# Fitting a minibinder to FliW

This site on the flagellar assembly factor FliW, from Eubacteriales, mixes aromatic and aliphatic side chains with charged groups and exposed backbone. A binder must cover the greasy surfaces while finding partners for any polar groups it shields from water.

Target sequence: MDQPVKILFKNGLPGFETLRYFSISRAFAETEFYYLQSNEETEICFLCINPFHYTKHYEFVVPQPIQEELGIQRLEDVAVFNIVTINGQLDQATVNLQAPLVINVPLRKGMQVVLNDPALNIKESLKSLLQGTVGK

Starting 68-residue minibinder: SLRFREGDVSSDEEVDRKRRIMGEVWSRAIDYFKENGIEVPPGAPSSKDDMKLIIDTMKTFAKEVISE

Folding the sequences together gives this model.
Amino acid sequence: MDQPVKILFKNGLPGFETLRYFSISRAFAETEFYYLQSNEETEICFLCINPFHYTKHYEFVVPQPIQEELGIQRLEDVAVFNIVTINGQLDQATVNLQAPLVINVPLRKGMQVVLNDPALNIKESLKSLLQGTVGK
Amino acid sequence: SLRFREGDVSSDEEVDRKRRIMGEVWSRAIDYFKENGIEVPPGAPSSKDDMKLIIDTMKTFAKEVISE
Repeated sequence: MDQPVKILFKNGLPGFETLRYFSISRAFAETEFYYLQSNEETEICFLCINPFHYTKHYEFVVPQPIQEELGIQRLEDVAVFNIVTINGQLDQATVNLQAPLVINVPLRKGMQVVLNDPALNIKESLKSLLQGTVGK
Repeated sequence: SLRFREGDVSSDEEVDRKRRIMGEVWSRAIDYFKENGIEVPPGAPSSKDDMKLIIDTMKTFAKEVISE
């Protein structure tokens, strides 16, 4: 994603249910950090990561109704991102692993999927994730 | 189990390299913000100004780390 990609989040995001049109782009070259910007409220933006470039232990099941709503036919069409929350200071930043953004890239459709997996941390330390010590 | 890698799929060795680089970049950004007393209001989303500062800081340190 070297240029902004416009994505429709038909159901919005939790806390921003009325904002549906977003652009996602790589934060800078050679990084798997992204930013997700509302096209409707330009001051609303999120820092995101692609978790699969930073950990091999992240996995989840996308429920069938959500696969159907997003039009997912092949796994290679799916992109996954997790929102980073800055908690006042960068060393306190967390990643919500229970609520990935799941995107059908060819169809430009996305949804924040809230998982019911007690093994997944809502406030995973970003520092720990990047050091490879997550979940231990 | 759903494991998904975007773009050119990387070996385990390349995944570890990218994580190590970005871990160092993030650590340097943390130190820079602390040393300069820079605070970012808690929560998501971040403001555009805060986001730009974070990204620009990371980009600067990424150039240094990659060149090392």

All structures and binding outcomes here are computed predictions, not measurements. Each candidate is built on, and compared with, the best design so far, called the baseline.

## The helices and their connecting loop

Does R19->Q with S46->I improve predicted binding, or is it a liability? It improves binding in the model. In helix 1, Q19 trades arginine's hydrogen bond to the backbone of target Q131 for bonds to the backbone of target Y54 and L129. In the loop, where serine only grazed the target, I46 rests against target I86 and pairs its backbone with target C45. Either change could explain the gain, and both enter the baseline.

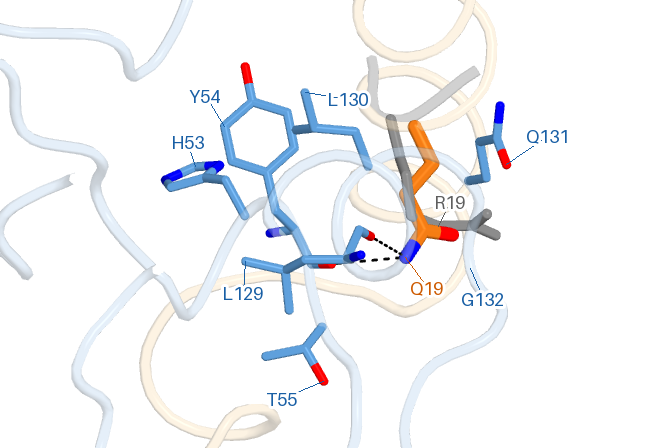
R19->Q, with the old side chain gray and the new one orange, among target residues in blue, including Y54, L129 and Q131. In every panel, a dashed line is a polar contact in that particular model; some don't hold up in repeat predictions, and the text doesn't count them.

Would A62->Y likely compromise the binder's hold on the target? Unlikely; the hold is predicted to tighten. Alanine in helix 2 reaches only target F28, whereas tyrosine meets T31 as well. The ring probably covers surface that a methyl group leaves open, and Y62 is carried forward.

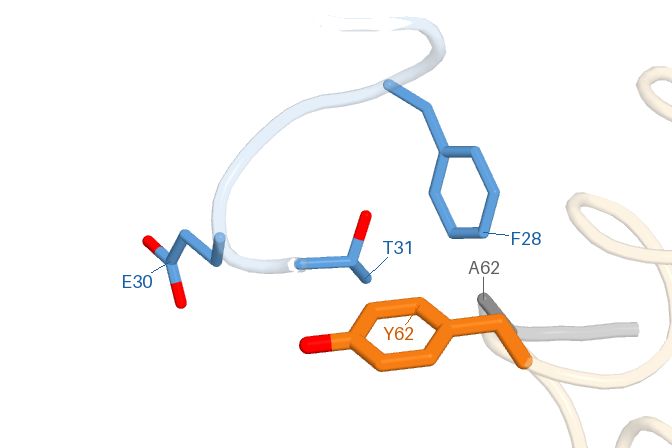
A62->Y beside target F28, E30 and T31.

Does the candidate with A29->Q and E39->N retain less predicted affinity than the baseline? No, it is expected to retain about the same. Before and after, binder position 29 only brushes target L90, and position 39 skims target G88 and Q89. Both seem too peripheral for these polar substitutions to matter, and neither is kept.

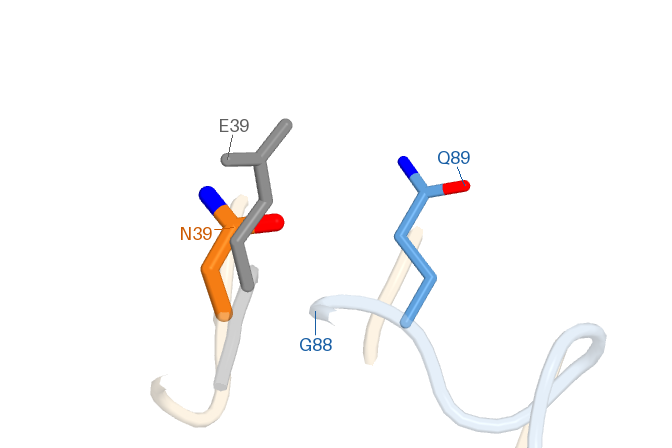
E39->N near target G88 and Q89.

## The N-terminal segment and the helical faces

Is R3->E with E14->G a help or a liability for binding? Neither; the prediction is about neutral. Binder position 3 lies against target V61 with either charge, suggesting that the contact uses the side chain's hydrocarbon portion. G14 gives up only a glancing touch on target H53. The baseline stands.

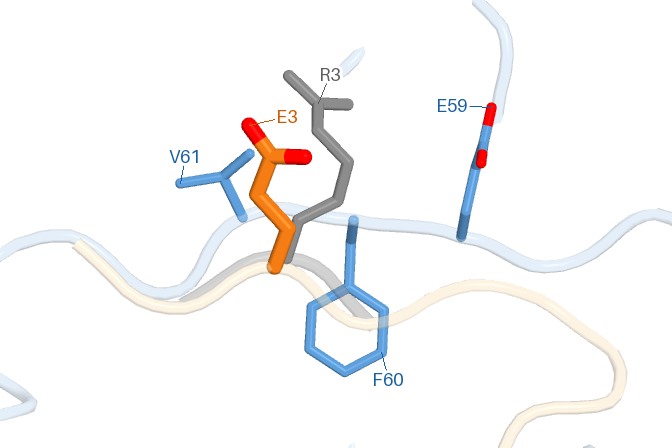
R3->E alongside target E59, F60 and V61.

Would S27->Y with A29->L be likely to loosen the hold? No, the modelled hold stays much the same. Binder L29 settles against target L90, which alanine hardly reached, but Y27 finds no lasting partner where serine grazed target Q131. Binder W26 also loses its contact with target K127. Gains and losses may cancel, and the pair is set aside.

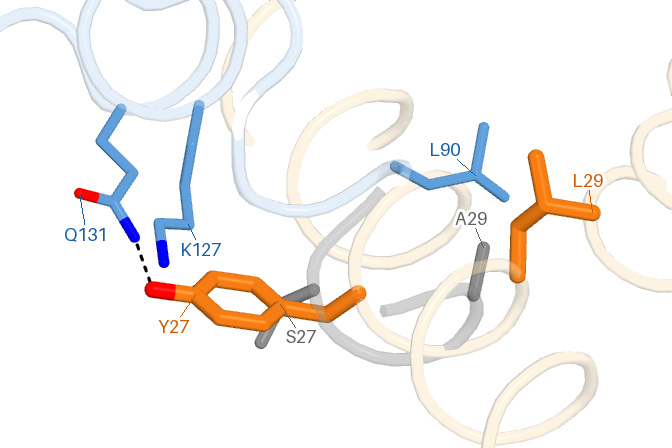
S27->Y and A29->L with target L90, K127 and Q131.

Does the candidate with L2->V and A29->W have less affinity than the baseline? Yes, it is predicted to have less, and it is dropped. V2 loses leucine's packing against target Q67 and I72 and its backbone hydrogen bond to target V62. W29 gains contact with target L90, while binder E6 loses its backbone pairing with target Y58. A loosened N-terminal segment or the bulk of tryptophan could be responsible.

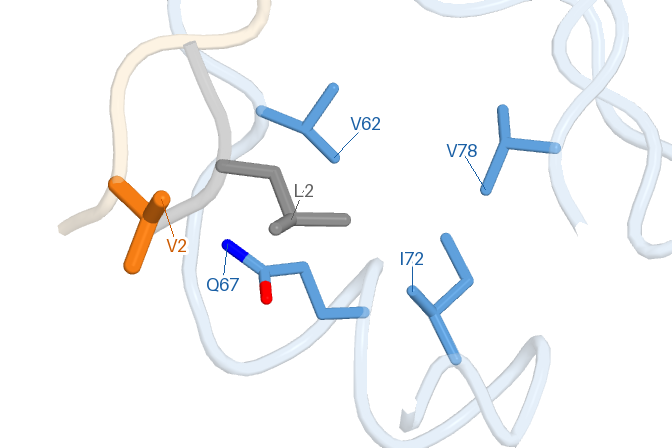
L2->V near target V62, Q67, I72 and V78.

Does M22->L with M58->R improve binding, or work against it? It is a severe liability in the prediction, and the baseline stays. Binder M22 normally contacts target T31, F33 and Y54, while M58 lies against target F28 and F33. The candidate cannot be placed reliably on the target, so its new contacts are unknown. Burying arginine's charge in this aromatic patch is a plausible cause, though branched leucine may also fit poorly.

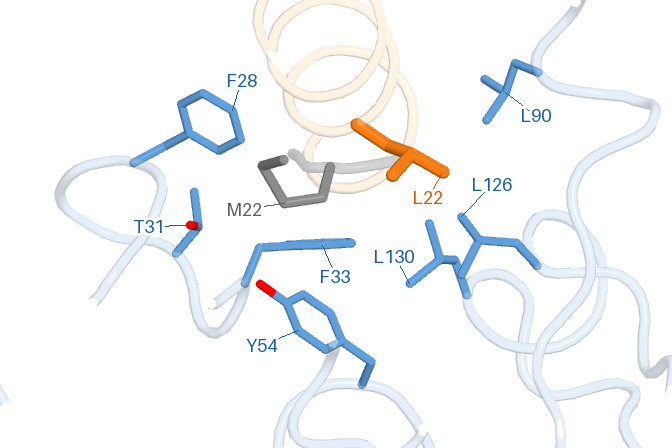
M22->L amid target residues including T31, F33 and Y54.

Would M58->I alone compromise the hold? Probably not; the computed hold is about the same. Isoleucine keeps methionine's contact with target F33 but loses F28, while binder I46 picks up target L47. Position 58 thus appears to accept another hydrophobic shape, although this does not settle which substitution harmed the previous candidate. The baseline keeps methionine.

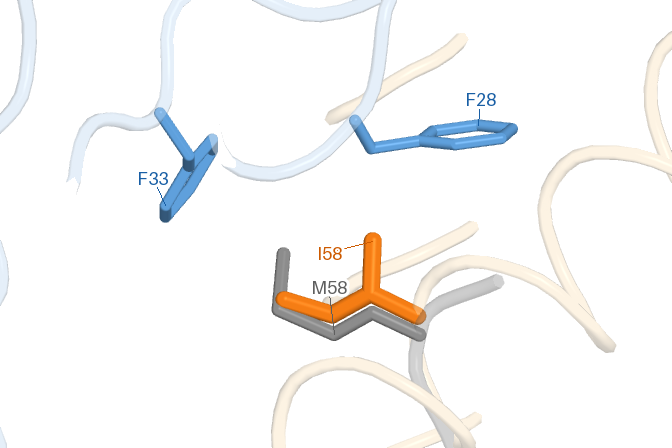
M58->I beside target F28 and F33.

Does combining L2->S and D16->A leave less affinity than the baseline has? No, predicted affinity is roughly unchanged, and neither is adopted. S2 abandons leucine's contacts with target V62, Q67 and I72, and A16 loses aspartate's salt bridge to target K56. New hydrogen bonds from binder S10 to target H53 and K56 may compensate. Since L2 is dispensable here, W29 becomes the likelier culprit in the earlier pairing with V2.

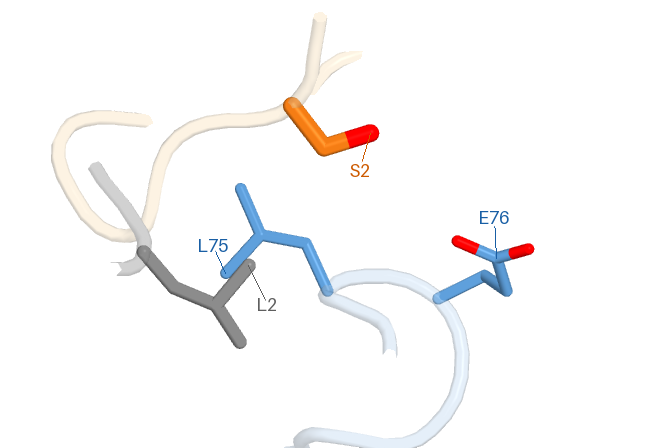
L2->S near target L75 and E76, with the old binder laid onto the new pose.

Do I30->W and F33->W together benefit binding, or burden it? They are a predicted liability and are not kept. Both binder positions still touch target L90, but W30 lacks isoleucine's contact with target K127, and neighboring binder W26 loses target L90 and K127. The larger rings may crowd a helical face that is already well filled.

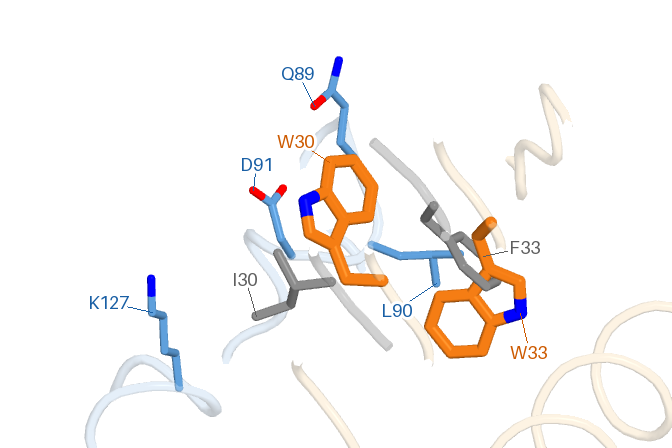
Binder substitutions I30->W and F33->W around target L90, D91 and K127.

## The strand and the loops

Would F4->K with E6->Q likely weaken the binder's grip? Unlikely; the grip is expected to tighten, and both join the baseline. K4 covers less hydrophobic surface than phenylalanine, but it keeps target F52 and L75 and adds hydrogen bonds to the backbone of target L75 and V78. Lysine plausibly suits this spot because its hydrocarbon stem can pack while its amine reaches carbonyl oxygens. Q6 exchanges target T55 for F52 and preserves the backbone pairing with target Y58, so it may share the credit.

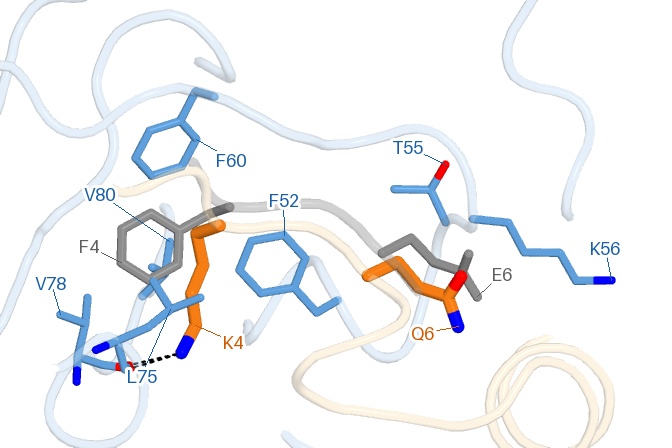
F4->K and E6->Q among target residues including F52, K56, L75 and V78.

Does the candidate with S10->D and G43->A retain less affinity than this baseline? Yes, its computed affinity is lower, and it is discarded. D10 forms a hydrogen bond to target H53 in place of serine's bond to the backbone of target F52. A43 preserves glycine's backbone bond to target I86. The cost may come from the exchanged bond or from restricting a loop that benefits from glycine's flexibility.

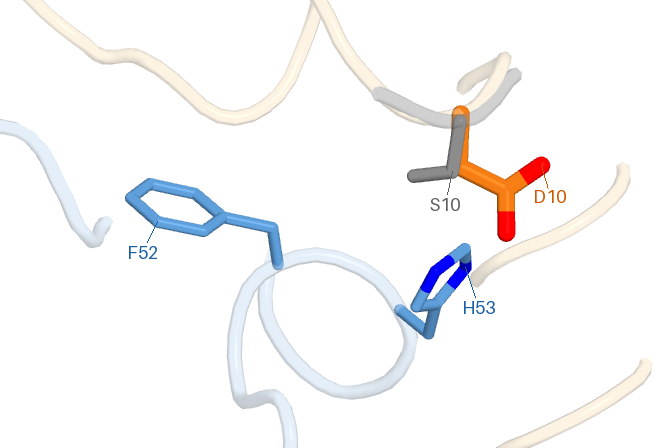
S10->D next to target F52 and H53.

Does V40->Y improve binding, or is it a liability? It is a liability in the model, so valine stays. Tyrosine keeps the same packing against target I86 and backbone bond to target G88, so the local contacts do not explain the result. Farther away, binder M22 loses target F33 and Q19 loses its bond to target L129, which may mean the ring shifts how the binder sits.

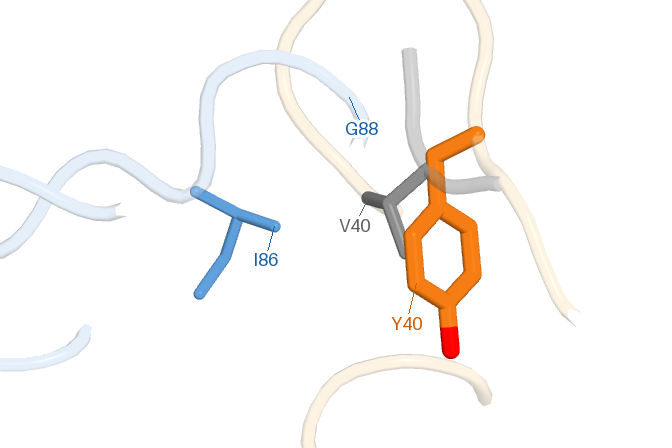
V40->Y beside target I86 and G88.

Would Q6->S with P45->L compromise the hold? Yes, the predicted hold weakens, and the baseline is unchanged. S6 keeps glutamine's contacts and adds hydrogen bonds to the target backbone. L45, however, leaves proline's place against target F16 and F46 for target I44, and binder I46 loses its backbone bond to target C45. The disturbed loop is the likelier cause, though neither substitution is tested alone.

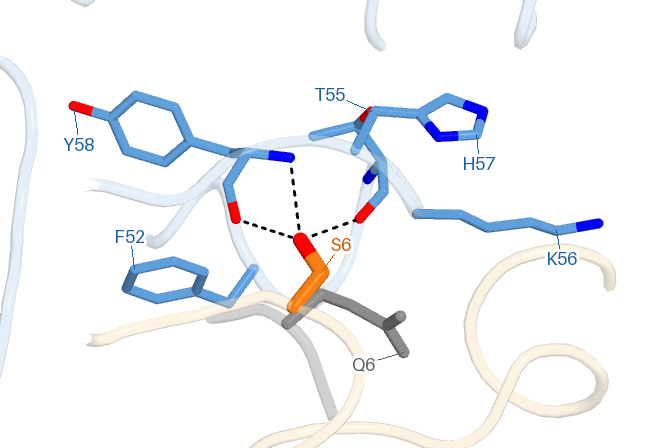
Q6->S with target F52, T55, K56 and Y58.

Does the candidate carrying K4->F and Y62->F keep less affinity than the baseline? Yes, it is predicted to keep less, and it is not adopted. F4 regains packing against target F60 and V62 but forfeits lysine's hydrogen bonds to target L75 and V78. F62 still meets target F28 and T31, exchanging target A29 for E30. This fits a useful role for lysine's amine, although the missing tyrosine hydroxyl could also count.

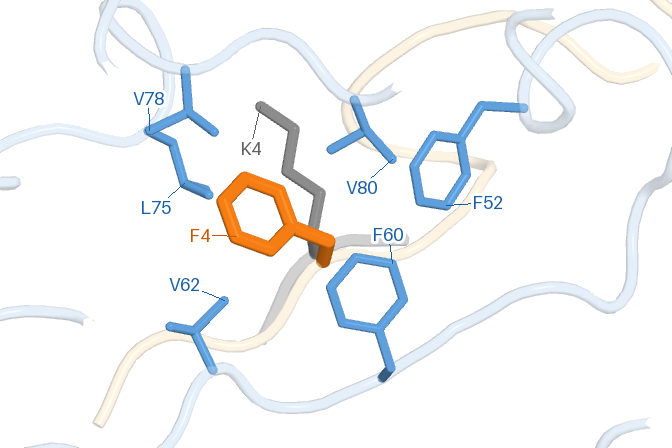
K4->F among target residues including F52, F60, L75 and V78.

Is Q6->R with D8->N an improvement or a liability for binding? Neither; it is computed to be about neutral, and the baseline remains. R6 still lies against target F52 and K56 but loses the backbone pairing with target Y58, and N8 gives up a faint contact with target L75. Added packing by binder K4 against target F60, V78 and V80 may offset these losses.

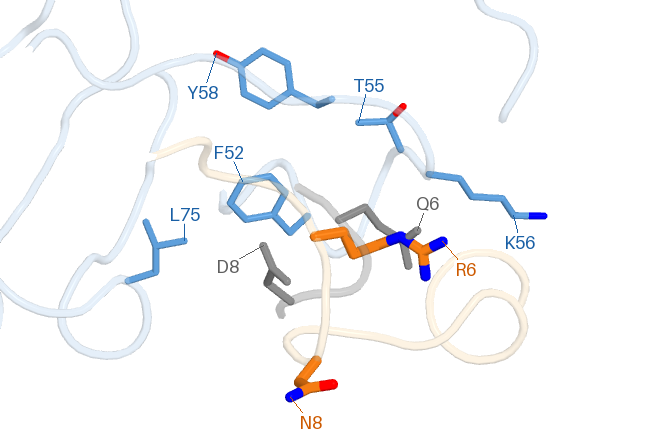
Q6->R and D8->N near target F52, K56, Y58 and L75.

## The whole interface

The best design carries F4->K, E6->Q, R19->Q, S46->I and A62->Y. It ranks far above the start in predicted binding, and its interface is modelled with confidence.

Its sequence: SLRKRQGDVSSDEEVDRKQRIMGEVWSRAIDYFKENGIEVPPGAPISKDDMKLIIDTMKTFYKEVISE

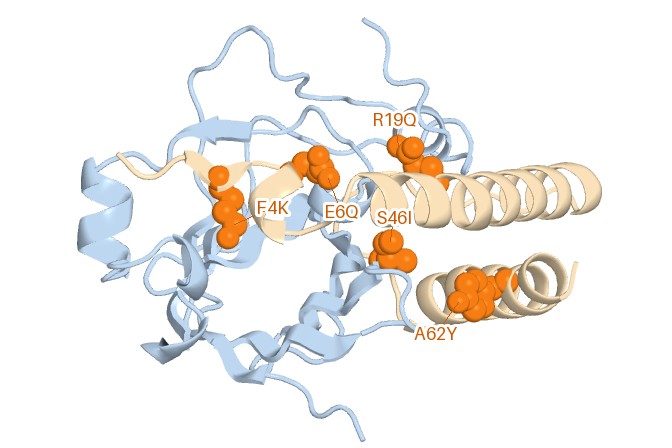
The final complex, with the target pale blue, the binder pale orange and the side chains that differ from the start as orange spheres.

The predictions favor hydrophobic cover for the target's aromatic patch at F28, F33 and Y54. Binder M22, methionine or isoleucine at 58, and Y62 supply it, with tyrosine the only gain traced to a single substitution. Binder W26, I30 and F33 surround target L90, while M51 and I55 cover target Y35, although W26, M51 and I55 are never varied.

They also favor designs that form hydrogen bonds to the target's backbone. Binder K4, S10 and Q19 offer polar side chains suited to this, and positions 4, 6, 40, 43 and 46 pair through their own backbones. The preferred connecting loop has compact V40, flexible G43, P45 against the target's rings and hydrophobic I46. Positions 3, 8, 14, 27 and 39 appear tolerant of the substitutions tried.

The predictions argue against tyrosine at binder position 40 and, most strongly, against leucine at 22 combined with arginine at 58. With less certainty, because the substitutions come in pairs, they also discourage tryptophan at 29, 30 or 33, aspartate at 10 with alanine at 43, and leucine in place of P45.